# Nanobody variants against a YcfA family protein

Target, a YcfA family protein from Pseudomonadota: MYRVYKRYMNSADLIRELKKAGWMEVRSRGSHHIFRHPDHGHSVTVPHPKKGLGKGLVAAIRKQAGLK

Starting nanobody (VHH): QVQLQESGGGLVQPGGSLRLSCAASGFTVRNYPMYWVRQAPEKGLEWVSTIDKGDGDTYYKESVKGRFTVSRDNAKNTLYLQMNSLKPEDAAQYYCATWQDDPEGRVIFYRGQGTQVTVSS

Predicted structure:
Amino acid sequence: MYRVYKRYMNSADLIRELKKAGWMEVRSRGSHHIFRHPDHGHSVTVPHPKKGLGKGLVAAIRKQAGLK
Amino acid sequence: QVQLQESGGGLVQPGGSLRLSCAASGFTVRNYPMYWVRQAPEKGLEWVSTIDKGDGDTYYKESVKGRFTVSRDNAKNTLYLQMNSLKPEDAAQYYCATWQDDPEGRVIFYRGQGTQVTVSS
């Protein structure tokens, strides 16, 4: 089953996951949307809008946000 | 000048309810994500709930989902947290909060002085 490992996630879906976990957009600079969470001391940046984010970038953003 | 003032805390029995209020001044609450966070003694801040800017989508920490409801009255520039089915683990100082830019371009976390919620049998 190869569909999942080649799948690119659109930025809107990733942002929805972030918001469900308490990350809210506080700033944008061009296409870079910056998110903060009260329990974390760091920001997470998502390129948006993008129809397909690369697998490595999605994994990095999810790790930064404490998602699995 | 951004100011947030929480009220409505108190002592309740397990299973009881409280409604917290957060009066805001110096900014329009509809234009910013607004948070409820809490802090138990000797613990860090814990995210509880968010109401997003604009259309006001709401989000909750899993342990409070279904029991707590965040809401906003834009005309009064006030944020609320309705807390039902309270448990001892909900006891904490509760703060409303938001992120703001300072004149230096930094993103600053603003919160009020908080209101105490105590749950005892």

The target site comprises helix residues K19, K20 and A21, strand residues M24 to R27 and R36, and loop residues G22, W23 and H37 to D39. Everything said here about structure and binding comes from computational prediction, not measurement.

Each chain is numbered sequentially, without an antibody numbering scheme. Mutations are always in the nanobody, and the residues they contact belong to the target. Each candidate is made from and compared with the reference, the best design so far, initially the starting nanobody.

## D52G

D52, in CDR2, forms a salt bridge with target K19 and rests against M24. With glycine here, the candidate is predicted to bind more weakly. G52 makes no lasting contact with the target, and losing the charge pair is the likely cost.

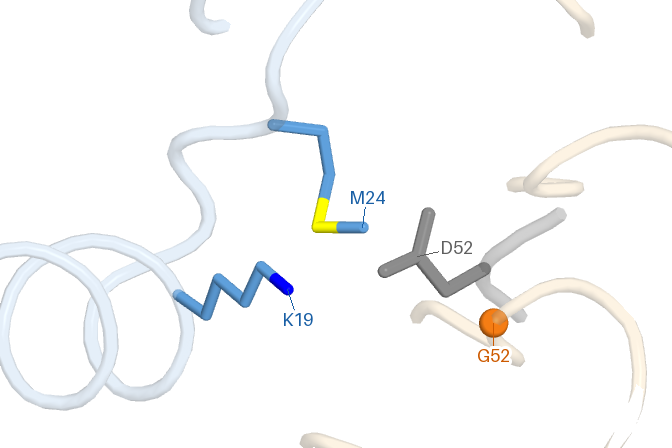
D52G beside target K19 and M24, with the old side chain in gray, the new residue in orange and the target residues in blue. The close-ups each come from a single predicted structure, whose polar contacts are dashed; only those that persist from model to model count as bonds in the text.

## Y59A + F109Y

Y59 in CDR2 lies across K19, K20 and M24, while F109 in CDR3 sits against P38. Predicted affinity is lower for the double mutant. A59 reaches only K20, and Y109 just grazes P38. Both positions lose packing, so either may be responsible.

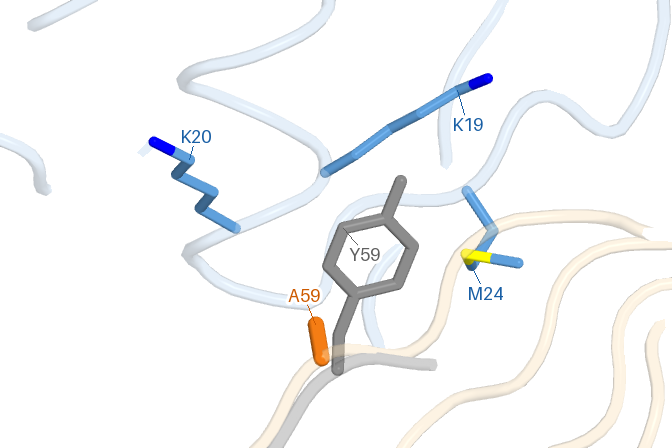
Y59A with target K19, K20 and M24.

## D52I + F109Y

Isoleucine replaces the aspartate paired with K19, and the ring against P38 gains a hydroxyl. The candidate is predicted to bind far more weakly. No reliable complex emerges, so its contacts cannot be read. Isoleucine cannot form a salt bridge, which plausibly contributes, although F109Y may add to the loss.

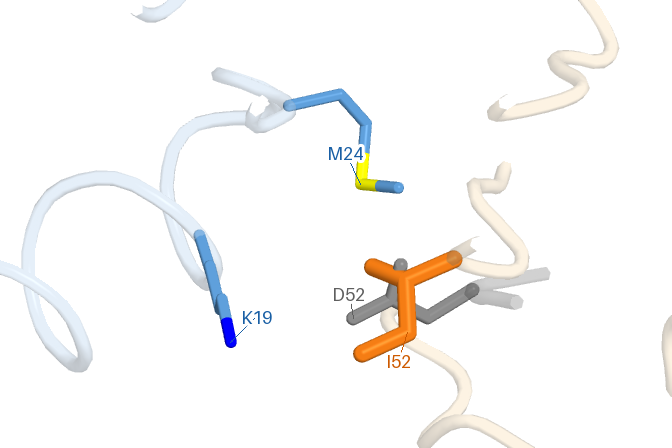
D52I with target K19 and M24.

## D52E + W99L + F109I

The acidic partner of K19 is lengthened, and two CDR3 aromatics become aliphatic: W99, which touches V26 and R36, and F109, which touches P38. Together these mutations lower predicted affinity. E52 keeps the salt bridge but leaves M24, L99 retains only R36, and I109 hardly reaches P38. Nanobody V107 also loses V26. Thinner nonpolar packing is a likely explanation.

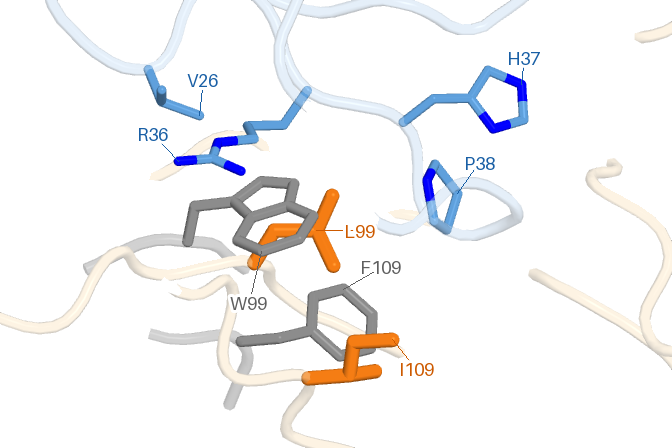
W99L + F109I with target V26, R36, H37 and P38.

## Y35F + Y59Q

Y35 in CDR1 contacts M24 and P38, and Y59 spans K19, K20 and M24. With both tyrosines replaced, the nanobody is predicted to bind more weakly. Neither new residue touches M24, and nanobody F109 loses P38. Poorer coverage of these two nonpolar target residues may be the cause.

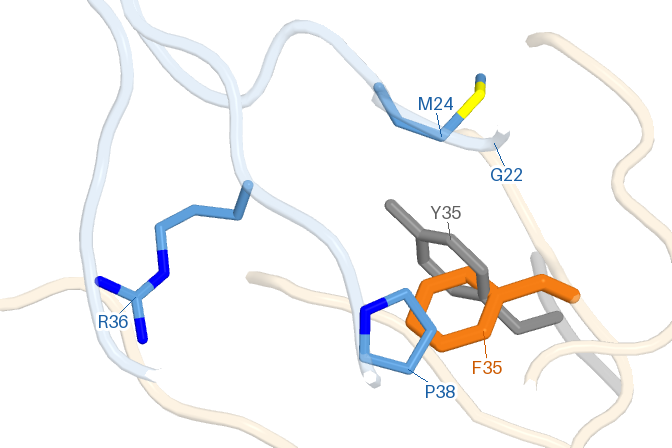
Y35F with target G22, M24, R36 and P38.

## G105Q

G105 in CDR3 makes a backbone hydrogen bond to R27. Glutamine leaves predicted affinity essentially unchanged, and the reference keeps glycine. Q105 makes the same bond, consistent with an interaction that depends little on the side chain.

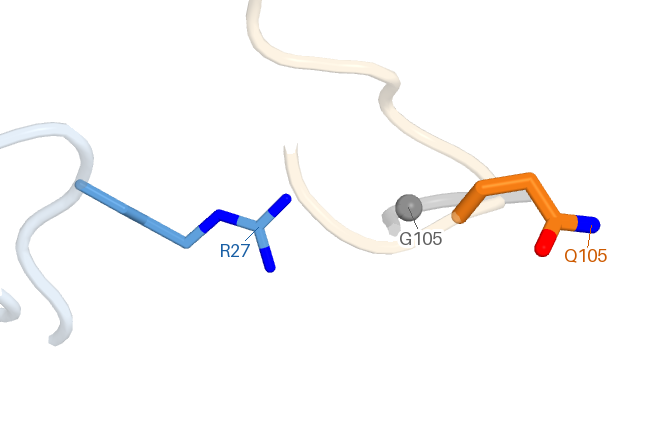
G105Q with target R27.

## Y59R

Arginine replaces the tyrosine lying on K19, K20 and M24. Predicted affinity is much lower, and the nanobody cannot be placed on the target with confidence. A positive charge beside two lysines is probably repelled, and the ring that lay against them is gone.

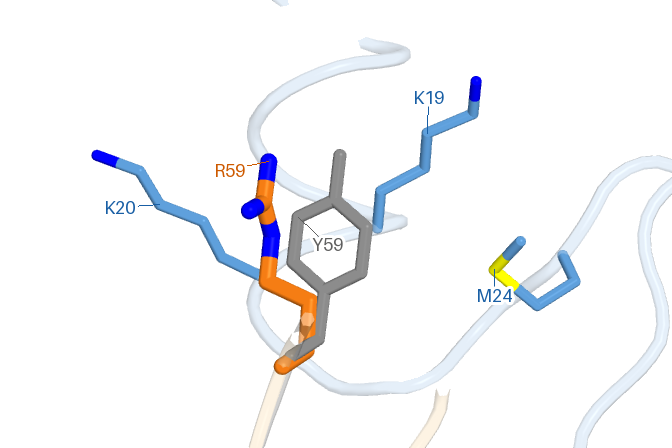
Y59R with target K19, K20 and M24.

## T50I

T50 in CDR2 touches only M24. The isoleucine variant is predicted to bind more tightly and becomes the reference. I50 contacts both G22 and M24, suggesting that a larger, nonpolar side chain fills this space better.

The surrounding interface also shifts. Nanobody Y35 gains a hydrogen bond to the G22 backbone, W99 reaches P38, and V107 gains a backbone hydrogen bond to R36. In the framework, V37 loses P38, while W47 loses H37 and its backbone bond to D39.

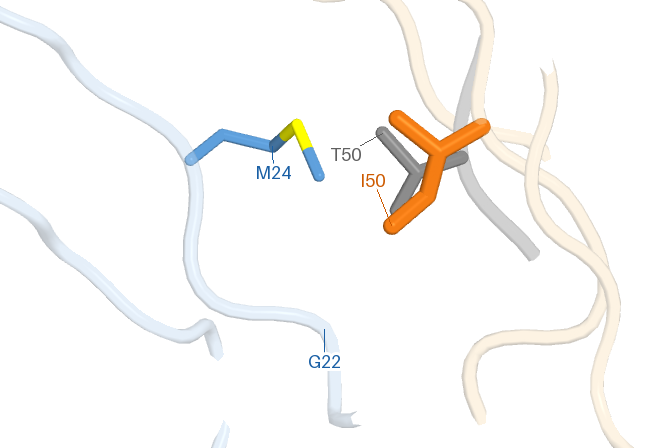
T50I with target G22 and M24.

## Y35E + D52P

Y35 now bonds to the G22 backbone as well as touching M24 and P38, and D52 still pairs with K19. This candidate is predicted to bind much more weakly and yields no dependable binding geometry. Glutamate would put a charge against a nonpolar patch, while proline removes the salt bridge and may distort CDR2. Their effects cannot be separated.

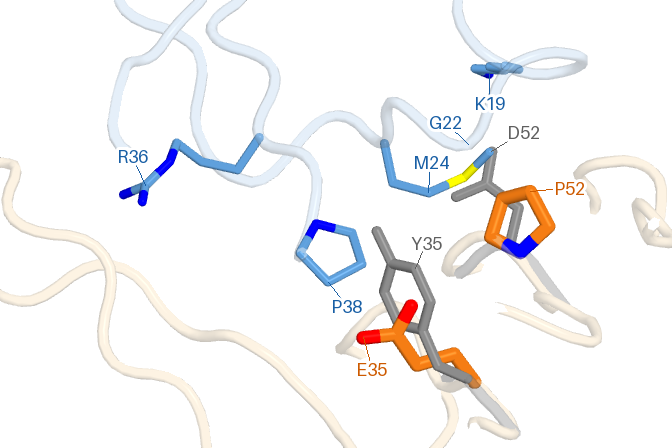
Y35E + D52P laid onto the reference pose, with target K19, G22, M24, R36 and P38.

## W99F

In the reference, W99 contacts V26, R36, H37 and P38. Phenylalanine gives lower predicted affinity. It touches the same four residues, but nanobody V107 loses its backbone bond to R36. Meanwhile, Y35 gains a bond to the R36 backbone, and framework V37 and W47 regain P38 and H37, respectively. These mixed changes do not clearly explain the result.

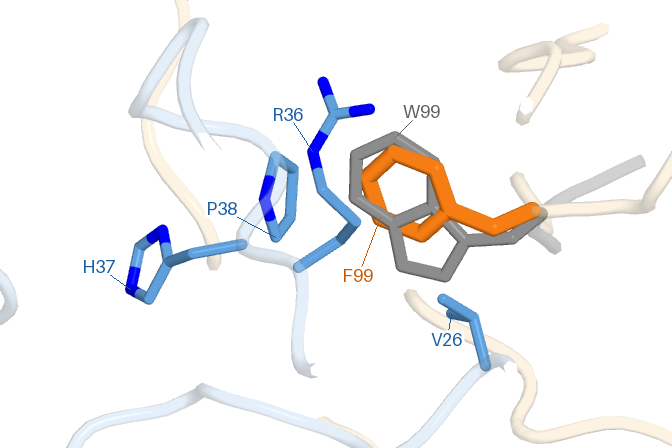
W99F with target V26, R36, H37 and P38.

## I50V + D52Y + F109Y

These mutations alter I50, against G22 and M24; D52, paired with K19; and F109, against P38. Predicted affinity falls sharply. V50 loses G22, Y109 only brushes P38, and nanobody V107 loses its bond to R36. Y52 lies against K19 and M24 and bonds to the W23 backbone, but has no salt bridge. The new contacts here and elsewhere apparently cannot offset the combined losses.

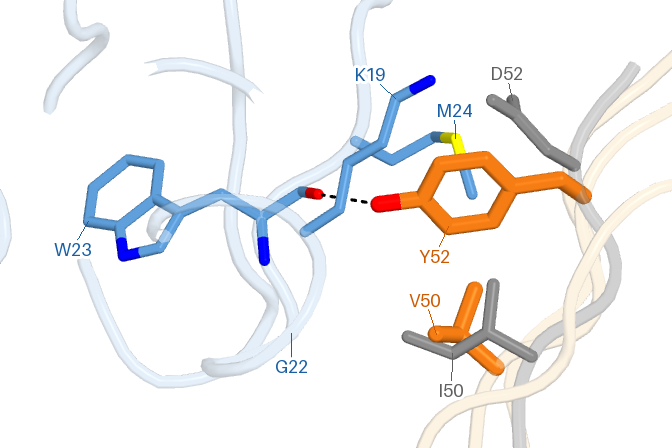
I50V + D52Y with target K19, G22, W23 and M24.

## I50L

I50, which contacts G22 and M24, is exchanged for its isomer. The resulting nanobody is predicted to bind more weakly. L50 keeps only M24, and nanobody V107 loses its bond to R36, although Y35, V37 and W47 gain contacts. Since both side chains are nonpolar and equal in size, shape and access to G22 probably make the difference.

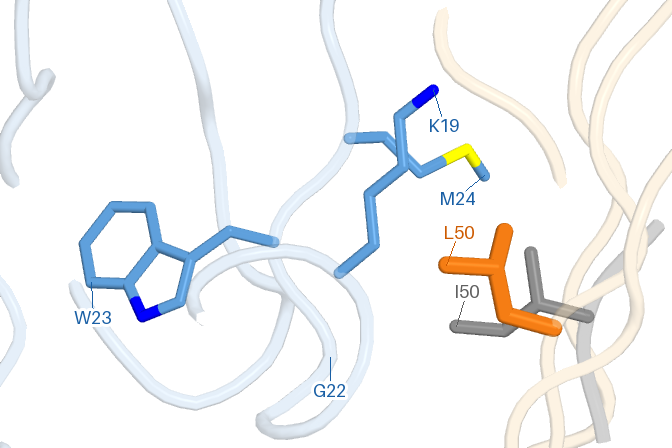
I50L with target K19, G22, W23 and M24.

## D52Q

A longer, neutral amide replaces the aspartate that pairs with K19 and touches M24. Predicted affinity is far lower. Q52 makes only glancing contact with K19. In CDR3, W99 loses H37 and P38, and V107 loses its bond to R36. Along with D52G, this single mutation suggests that the negative charge matters and that polarity alone is no substitute.

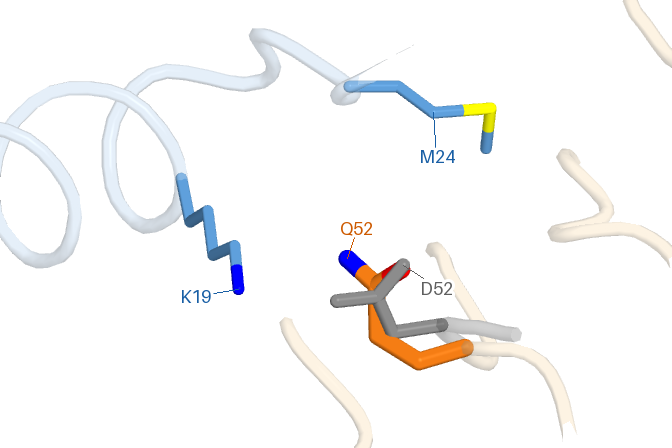
D52Q with target K19 and M24.

## Y35V + W99F + F109L

Three aromatics that contact P38 all become smaller. Of these, Y35 also touches M24 and bonds to the G22 backbone, and W99 also touches V26, R36 and H37. The candidate is predicted to bind more tightly, and all three mutations pass into the reference.

V35 gives up the hydrogen bond but keeps M24 and P38, F99 adds M24 to the tryptophan's contacts, and L109 keeps P38. Framework V37 and W47 also reach P38, and W47 regains H37. Because W99F alone lowers predicted affinity, the gain requires at least one of its companions. The smaller side chains may jointly let the target settle closer to the framework.

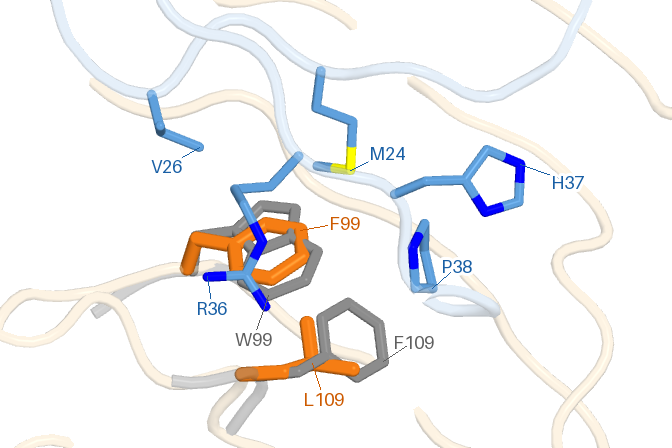
W99F + F109L with target M24, V26, R36, H37 and P38.

## I50Y + I108K

I50 lies against G22 and M24, whereas I108 in CDR3 has no persistent target contact. Predicted affinity is higher, and this candidate becomes the reference. Y50 extends across K19, G22, W23 and M24 and hydrogen-bonds to the W23 backbone. K108 likewise makes no steady contact. The new interactions point to the tyrosine, but neither mutation is tested alone, and K108 could act indirectly.

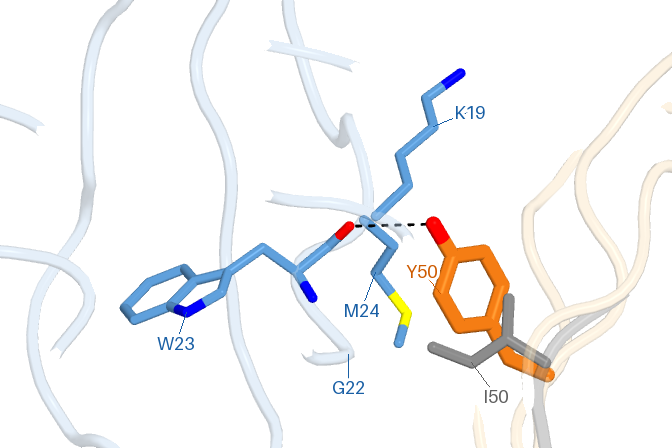
I50Y with target K19, G22, W23 and M24.

## Y59Q + F99N

Amides replace Y59, now on K19 and K20, and F99, which contacts M24, V26, R36, H37 and P38. The nanobody is predicted to bind far more weakly, with no well-defined complex. A small polar residue probably cannot replace the broad packing of F99, although losing the Y59 ring may also contribute.

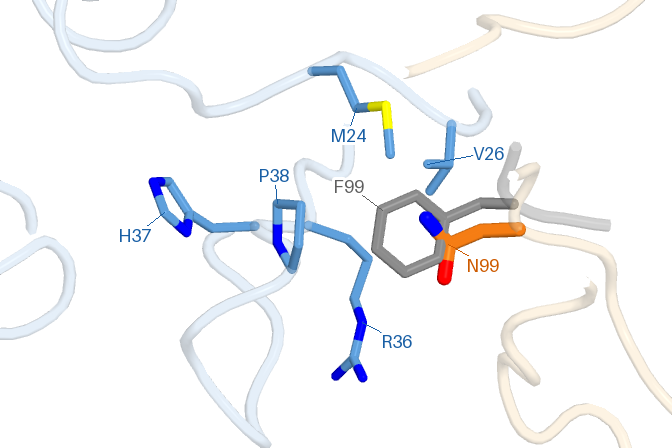
F99N with target M24, V26, R36, H37 and P38.

## Y59E + V107Q

Y59 rests on K19 and K20, and V107 touches V26 while making a backbone bond to R36. This pair of mutations gives lower predicted affinity. Both new residues keep those contacts, and nanobody Y50 gains a bond to the K19 backbone, so the contacts do not explain the decline. Any attraction between E59 and the lysines seems insufficient in this combination.

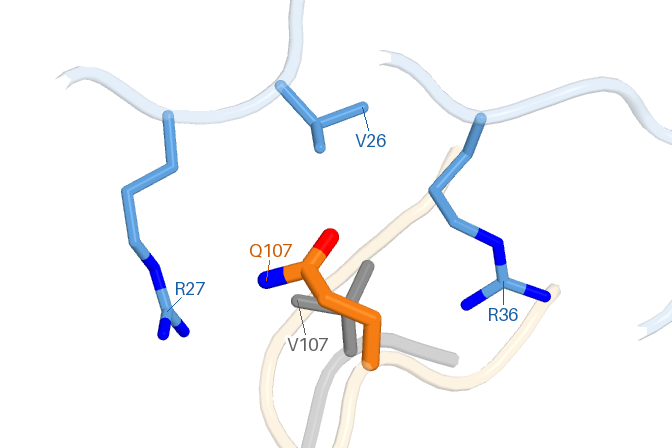
V107Q with target V26, R27 and R36.

## Y35V + T50Y + W99F + I108K + F109L

The best design overall carries these mutations relative to the starting nanobody. It is predicted to bind far more tightly than the start, and its interface is modelled with confidence.

Final sequence: QVQLQESGGGLVQPGGSLRLSCAASGFTVRNYPMVWVRQAPEKGLEWVSYIDKGDGDTYYKESVKGRFTVSRDNAKNTLYLQMNSLKPEDAAQYYCATFQDDPEGRVKLYRGQGTQVTVSS

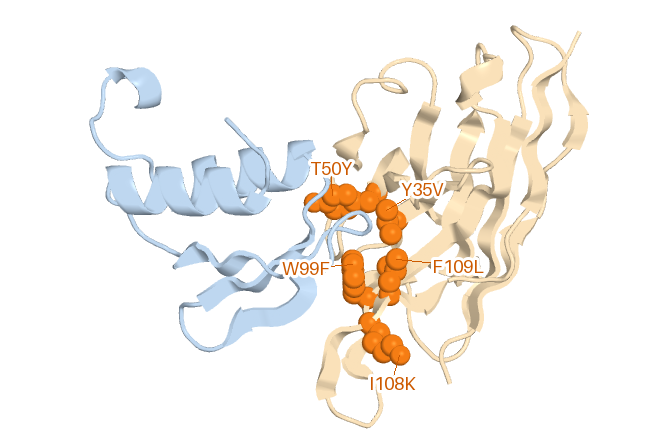
The final complex, with the target in pale blue, the nanobody in pale orange and the side chains that differ from the start as orange spheres.

The predictions favor a closely fitted nonpolar surface around target M24, V26 and P38. Nanobody F99 spans this patch, supported by P33, V35, V107 and L109 and by framework V37 and W47. Sizes appear to work in combination, since phenylalanine at 99 is favored alongside smaller aliphatic residues at 35 and 109 but not alone.

Toward the target helix, the favored side chains are aspartate at 52 to pair with K19, tyrosine at 59 to lie along K19 and K20, and a residue at 50 that reaches G22 as well as M24. In the best design this is tyrosine, which also bonds to the W23 backbone. A salt bridge from nanobody D101 to R27 and backbone bonds from G105 to R27, V107 to R36 and W47 to D39 complete the interface.

The predictions argue most clearly against removing the negative charge at 52 or placing a positive one at 59, and they prefer isoleucine to leucine at 50. A charge at 35, a small polar residue at 99 and tyrosine at 109 also look unfavorable, although each appears only alongside other mutations.